# Side-chain replacements in a minibinder against L-ribulose-5-phosphate 3-epimerase

The target is L-ribulose-5-phosphate 3-epimerase.

Target sequence: MKKYTIGLYEKAMPSTLTWKEKLKAAKEAGYDFVEISIDETEEKLERLNWTKEERLELVRIMYEVGVPVRTMCLSGHRKYPLGSNDEQTVRRGMEIMEKALVLADDLGIRIIQLAGYDVYYEEGSEATRERFAKNLTKAVQMASSLGIVMGFETMETEFMNTVEKAMAYVTANESPYLNVYPDCGNIMNAAVSYGKNVLDDIETGRAHMAAMHLKETKPGIFRDLLYGQGHVPFEEIIDKAWKMGIRKYVTEFWYLGGENWKQDLAQSNQKMRAILDRKQ

Starting binder: MSKRRKYNTGRFIPPDNDDDELMKLAQSGSDEELKEKVKEFMSSMPLSIQKELLDGLEGYVEFLEDMGHEARAKRYKRITKAAEEVIEEEKQ

Backbone model:
Amino acid sequence: MKKYTIGLYEKAMPSTLTWKEKLKAAKEAGYDFVEISIDETEEKLERLNWTKEERLELVRIMYEVGVPVRTMCLSGHRKYPLGSNDEQTVRRGMEIMEKALVLADDLGIRIIQLAGYDVYYEEGSEATRERFAKNLTKAVQMASSLGIVMGFETMETEFMNTVEKAMAYVTANESPYLNVYPDCGNIMNAAVSYGKNVLDDIETGRAHMAAMHLKETKPGIFRDLLYGQGHVPFEEIIDKAWKMGIRKYVTEFWYLGGENWKQDLAQSNQKMRAILDRKQ
Amino acid sequence: MSKRRKYNTGRFIPPDNDDDELMKLAQSGSDEELKEKVKEFMSSMPLSIQKELLDGLEGYVEFLEDMGHEARAKRYKRITKAAEEVIEEEKQ
């Protein structure tokens, strides 16, 4: 009996795979679950329009394979941010939020990772931050009605690249349904940029952290590195998160077209379990 | 590692894979088709944001070259050139 779970971010696998193939590959690599991505692309956003029959088929496949989809990484708000200066964009962002919550509920997902963007392809301002906060409160209310926890991903951009920044919104909402779900590579890059200690930043999220993305980074590089190729102090970060009571982790990396992608899945799982298995 | 600049991808986030429409155009589309797609994406943004994306894209290309991802680096070089042309046209 393991005291923790490790999931696999779905984009680590080829996009041409069926869901059955993705879940089988995750099982073969030793993962406990898969994290579905709802990003800003038309292809991923179209999943929000899946029929009841399509959703039930995925649930049936989860039972057949024995590896479930249990978290959602919701980054569609990069293109349709809740703080946008454009009313149509905000309306679409709120529609995405509502549909993502319903999809999560239909699939048995209880944790959604939110994108920490007030805007992305627009210049940020006090107005975009205020609008983001107002619409976030509405999103949290929708999540609470379905019993789904949301947690902010800490991003690569200054608005929310630290746990401390995310916690400002968490404390202002005063809801158990809004938490932090940080990306350890992004906060490590932020810590280096600010001349700060990443473990102190993680501490600011005590009692409010839902899960953690384990991603490798370098200064100025936020993806496309395998574990060990960058500067993220995984042993220290995982030790800190463990002592804070965090037991759900997701490896986040991307399939880049190589033939050895199954080996990457397995090696990434093995490397992170080598650290986590040493925790009592 | 490149000696000309530090990697800084900043605001640039690469598409997931080669099935993305932009990546397909960068691989097999004409320069005109690629430029039009890049323009469609970028021209709705403030010029300051467009310049941040270009800088990040250039950093990503250097990263890909240093990591030995030659085919991917070549496609992003075409995207970089298209983005430069879009930005230059907006100055006129």

All structures and effects on binding described here are computed predictions, not laboratory measurements.

## Round 1: G56N+H69Y

Neither G56, in binder helix 3, nor loop residue H69 touches the target consistently. With G56N+H69Y, the binder is predicted to grip better, and it becomes the current lead.

The pose shifts, and Y69 hydrogen-bonds to the backbone of target D224 and rests against L256. N56 makes no lasting contact, so tyrosine's reach and ring are the likelier explanation.

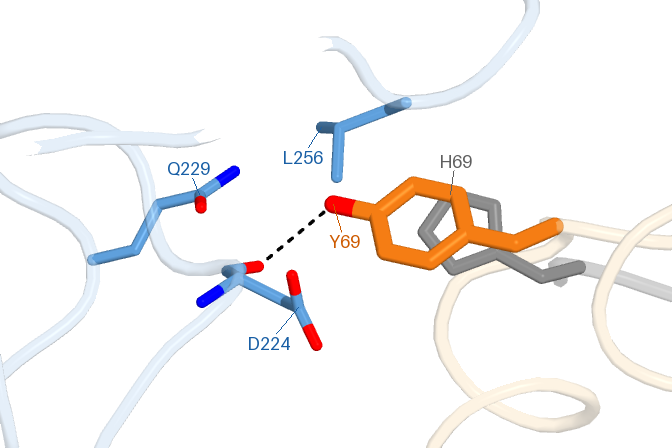
H69Y near target D224, Q229 and L256, with the old side chain gray, the new one orange and target residues blue. Throughout, dashed lines are the polar contacts of just the one model drawn; only those that persist from model to model count as bonds in the text.

## Round 2: F12Y+R72K

Loop residue F12 lies against target Y120 and Y121. R72, in helix 4, salt-bridges target D224 and contacts Y255 and L256. Binding is expected to increase with F12Y+R72K, and both replacements carry forward.

Y12 preserves the aromatic contacts and a backbone hydrogen bond to target Y120, while K72 keeps only the salt bridge. Binder R11 gains a salt bridge to target E158, but the replaced residues' contacts do not explain the improvement.

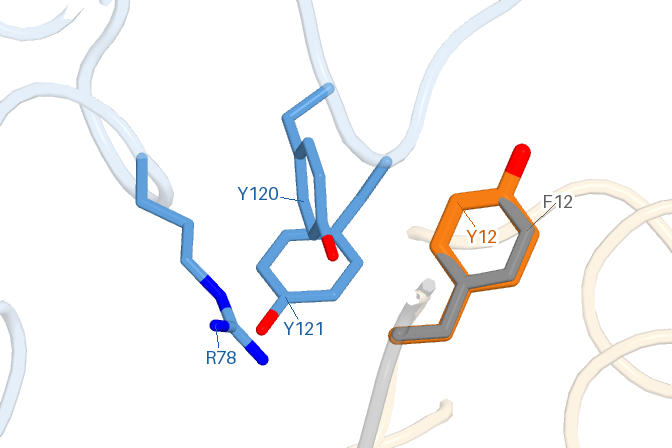
F12Y beside target R78, Y120 and Y121.

## Round 3: F41L+I49V

F41 in helix 2 and I49 in helix 3 both lean on target Y121, with I49 also reaching target E122. The variant is predicted to bind about as strongly as the current lead, which stays.

L41 only grazes target K79, and V49 retains target Y121. Smaller hydrophobic side chains seem tolerable here.

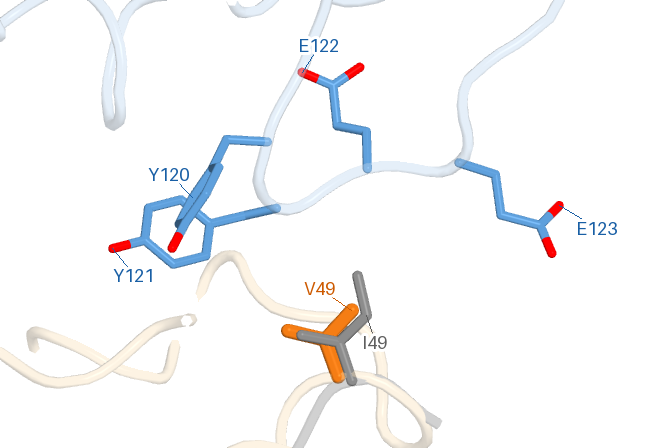
I49V beside target Y120, Y121, E122 and E123.

## Round 4: Y12Q+L64F

Y12 nestles against target Y120 and Y121, while L64 in helix 3 skims target D224. The prediction for this variant: it binds far worse.

Q12 keeps the backbone hydrogen bond but loses the packing against both tyrosines. F64 sits closer against target D224, apparently without making up for the missing ring at position 12.

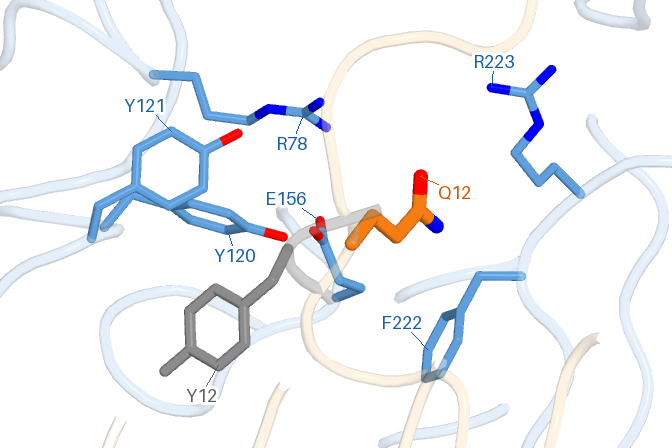
Y12Q amid target R78, Y120, Y121, E156, F222 and R223.

## Round 5: Y7F+Y69F

Loop residue Y7 rests on target I221, and Y69 contacts target D224 and L256. Y7F+Y69F is predicted to be detrimental to binding.

F7 moves to target G220. F69 keeps target L256 but loses D224, including the hydrogen bond to its backbone. At least one of the hydroxyls probably matters.

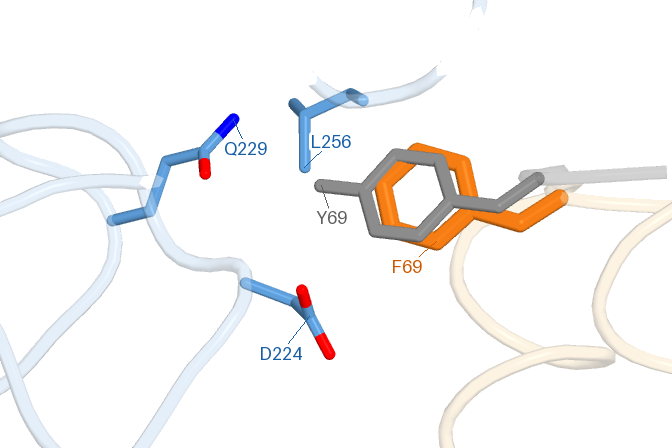
Y69F near target D224, Q229 and L256.

## Round 6: D19G+E21P

Loop residue D19 hydrogen-bonds to target S15 and salt-bridges K44. The backbone of E21, in helix 1, bonds to target E43. Relative to the current lead, D19G+E21P greatly weakens the modelled association.

The pose shifts and those bonds vanish, leaving G19 brushing target T41. Glycine removes the carboxylate and proline the backbone NH, so either could unseat this segment.

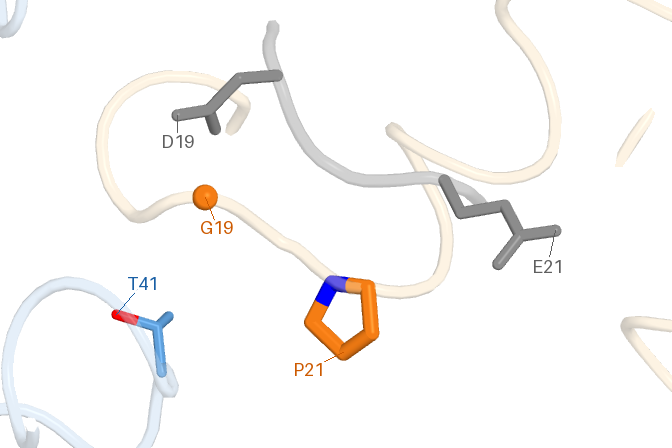
D19G+E21P near target T41, with the old binder overlaid on the new pose.

## Round 7: R11M+E21L

Loop residue R11 touches target T157 and pairs with E158, while E21 has its backbone bond to target E43. With R11M+E21L, the predicted grip is about the same, and the current lead stands.

M11 still meets target T157, and L21 hardly reaches target E43. Both the salt bridge and the backbone bond appear dispensable.

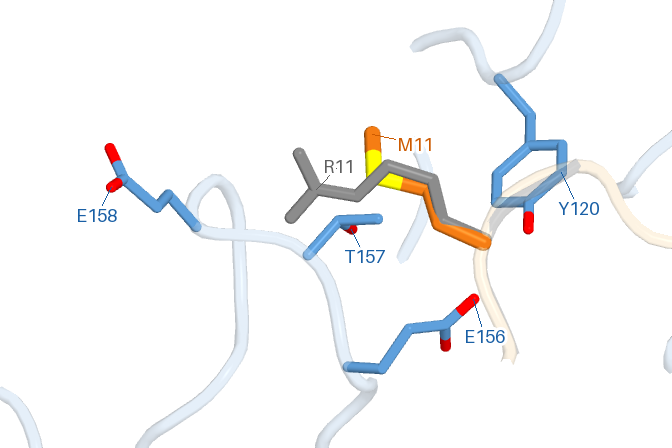
R11M near target Y120, E156, T157 and E158.

## Round 8: I13R+M45I

In the binder's loops, I13 bonds through its backbone to target R78, and M45 lies against target Y121. Binding is expected to fall sharply with I13R+M45I.

I45 preserves its contact. R13 switches its backbone bond to target Y120 and brings positive charge near target R78 and R223, so repulsion may contribute.

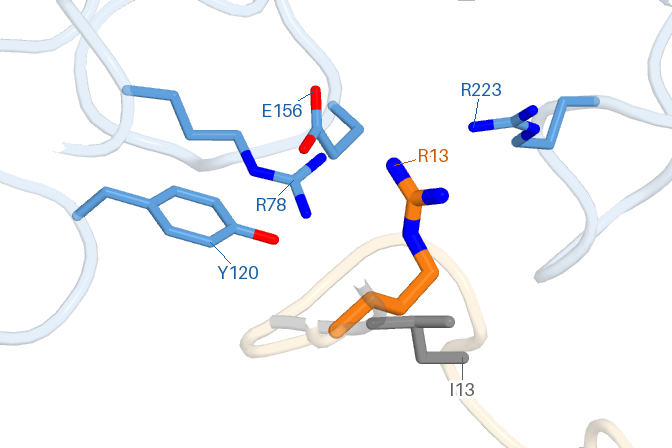
I13R amid target R78, Y120, E156 and R223.

## Round 9: I13A+Y69R

I13 bonds to target R78, and Y69 spans target D224 and L256. The I13A+Y69R variant is predicted to bind much less strongly.

A13 keeps its backbone bond and adds one to target Y120. R69 still bonds to target D224 but no longer lies against it. Alanine is uncharged, so losing isoleucine's shape could be a cost shared with round 8, although R69 may also be responsible.

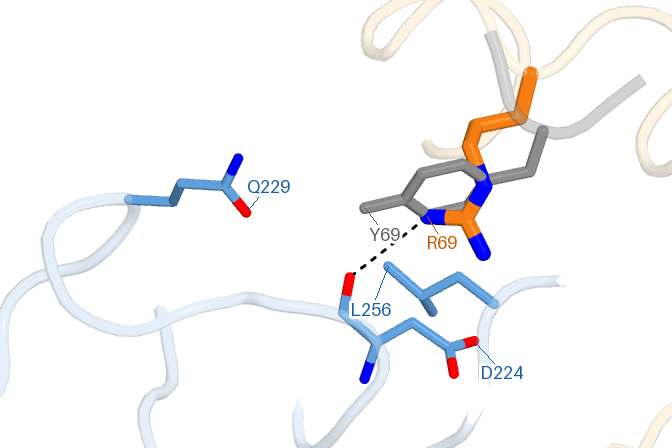
Y69R near target D224, Q229 and L256.

## Round 10: T9Y+P46V

Loop residue T9 touches target I221 and hydrogen-bonds with G220, F222 and R223. P46, in another binder loop, grazes target Y121 and E123. Here the computed verdict is worse binding.

Y9 loses the bond to target F222, V46 has no stable contact, and binder I49 leaves target Y121. Tyrosine's bulk or the loss of proline's rigidity could be the cause.

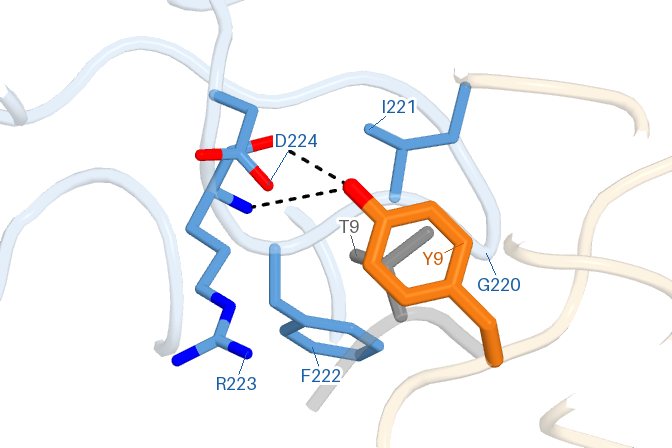
T9Y along target G220, I221, F222, R223 and D224.

## Round 11: Y7L+F41I

The rings of Y7 and F41 meet target I221 and Y121, respectively. Y7L+F41I is predicted to be highly detrimental to binding.

L7 only skims target P219 and G220, I41 disengages, and binder T9 loses its hold on target G220, I221 and F222. Since round 3 tolerates losing the F41 contact, position 7 is the stronger suspect.

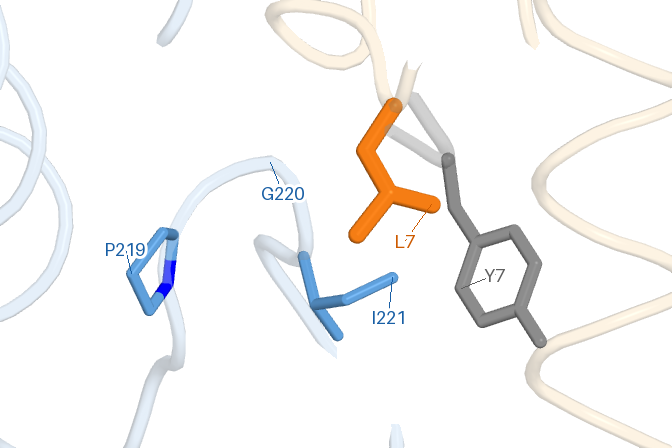
Y7L near target P219, G220 and I221.

## Round 12: T9L+D20S

T9 follows the target loop from G220 to R223. Binder loop residue D20 touches target T41 and the similarly charged E43. T9L+D20S strengthens the predicted association and becomes the current lead.

L9 keeps the backbone pairing with target G220 and the contact with I221, while S20 removes an acid beside target E43. Binder Y7 now hydrogen-bonds to target N161 and the A190 backbone and rests on N189. Reduced repulsion and this reseated tyrosine may both help.

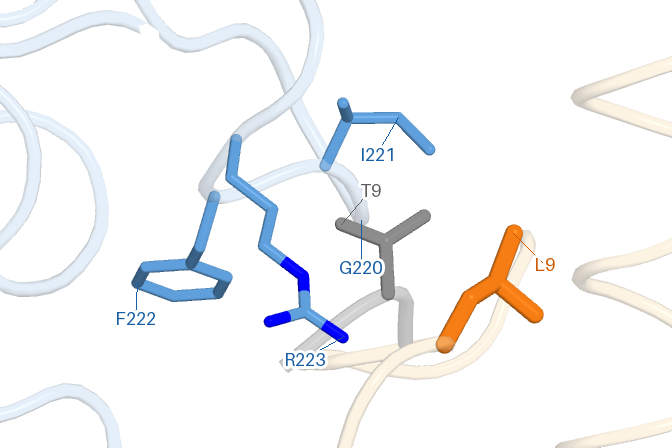
T9L along target G220, I221, F222 and R223.

## Round 13: K6V+F41M

Loop residue K6 brushes target G220, and F41 leans on target Y121. With K6V+F41M, the binder is expected to grip worse.

Neither new residue holds a contact, and binder Y7 loses its new interactions with target N161, N189 and A190. That indirect loss may explain the decline.

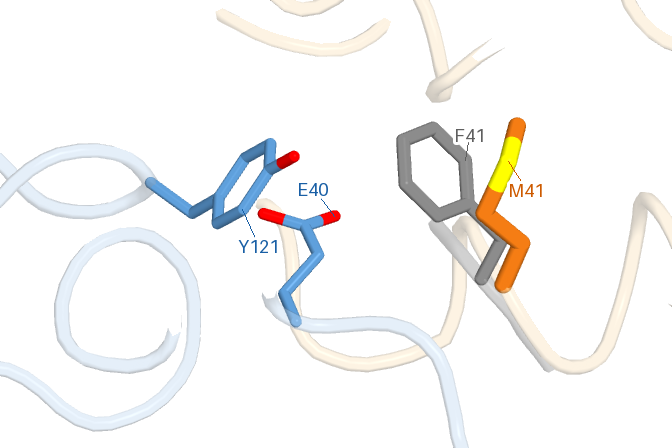
F41M near target E40 and Y121.

## Round 14: I13Q+M67F

I13 has its backbone bond to target R78, while M67 in helix 3 lightly touches target L225 and Q229. Binding is expected to decrease greatly with I13Q+M67F.

Q13 adds a backbone bond to target Y120 and F67 settles against target L225, but binder Y7 retreats to target I221. Arginine, alanine and glutamine at position 13 all acquire that backbone bond, suggesting that isoleucine holds a different, more favorable loop shape.

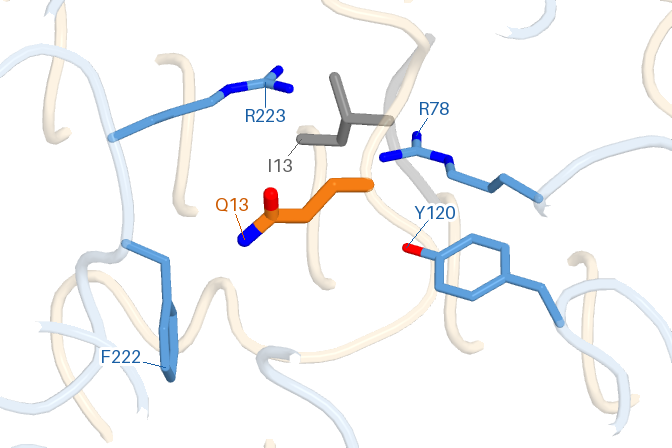
I13Q amid target R78, Y120, F222 and R223.

## Round 15: N17Q+F41W

Loop residue N17 hydrogen-bonds to target K11, D39 and T41, and F41 contacts target Y121. This variant is predicted to bind less strongly.

Q17 still touches target K11 but trades those bonds for one to K44. W41 makes only glancing contacts, and binder Y7 loses target N189 and A190. Glutamine may be too long for this polar site, though tryptophan could also fit poorly.

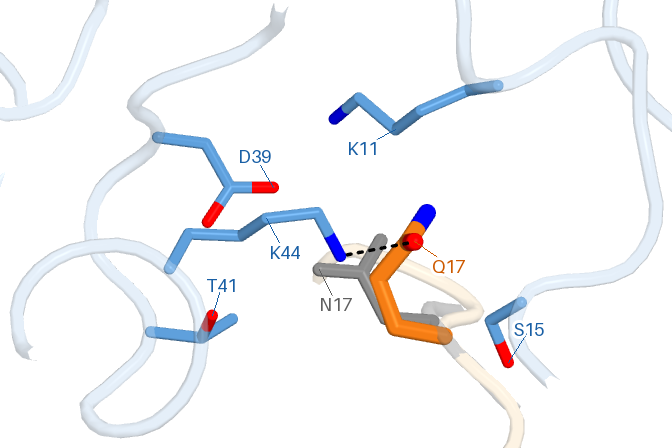
N17Q amid target K11, S15, D39, T41 and K44.

## Round 16: D18S+E21K

Loop residue D18 hydrogen-bonds to target S15. E21 bonds to target E43 and sits near the acidic E42. D18S+E21K leaves the modelled association essentially unchanged and is not kept.

S18 still bonds to target S15, and K21 preserves the backbone bond. Neither acidic charge seems essential.

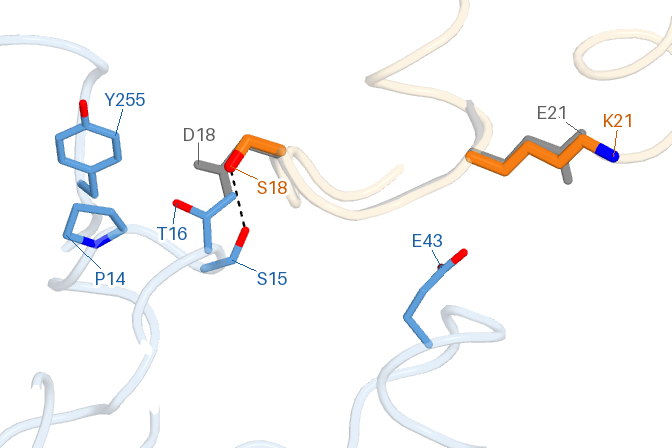
D18S+E21K near target P14, S15, T16, E43 and Y255.

## What the predictions favor

The best design comes from round 12 and carries T9L+F12Y+D20S+G56N+H69Y+R72K. It is predicted to bind far better than the start, with a confidently modelled interface.

Final binder: MSKRRKYNLGRYIPPDNDDSELMKLAQSGSDEELKEKVKEFMSSMPLSIQKELLDNLEGYVEFLEDMGYEAKAKRYKRITKAAEEVIEEEKQ

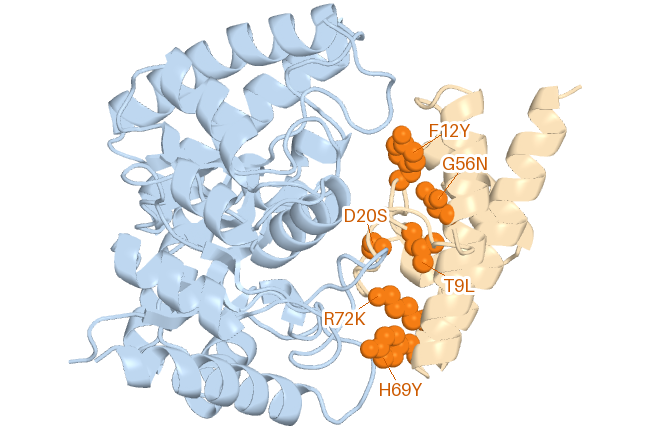
The final complex, with the target pale blue, the binder pale orange and side chains that differ from the start as orange spheres.

Because replacements come in pairs, individual preferences are inferences. The predictions favor tyrosine at binder position 7, against target N161, N189 and A190; an aromatic ring at 12, against target Y120 and Y121; and tyrosine at 69, bridging target D224 and L256. In the binder's long loop, they favor leucine at 9, isoleucine at 13, asparagine at 17, aspartate at 19 facing target K44, and a small neutral residue at 20.

Binder Y60, F63 and K72 surround target D224 with a hydrogen bond, a ring and a positive charge. Hydrophobic residues at binder positions 41, 45 and 49 cover target Y121, with some room for smaller side chains at 41 and 49. Binder positions 11, 18 and 21 can give up their original charges.

The predictions argue against stripping the binder's interface tyrosines of their rings, removing the hydroxyls at 7 and 69 together, replacing I13, or combining glycine at 19 with proline at 21.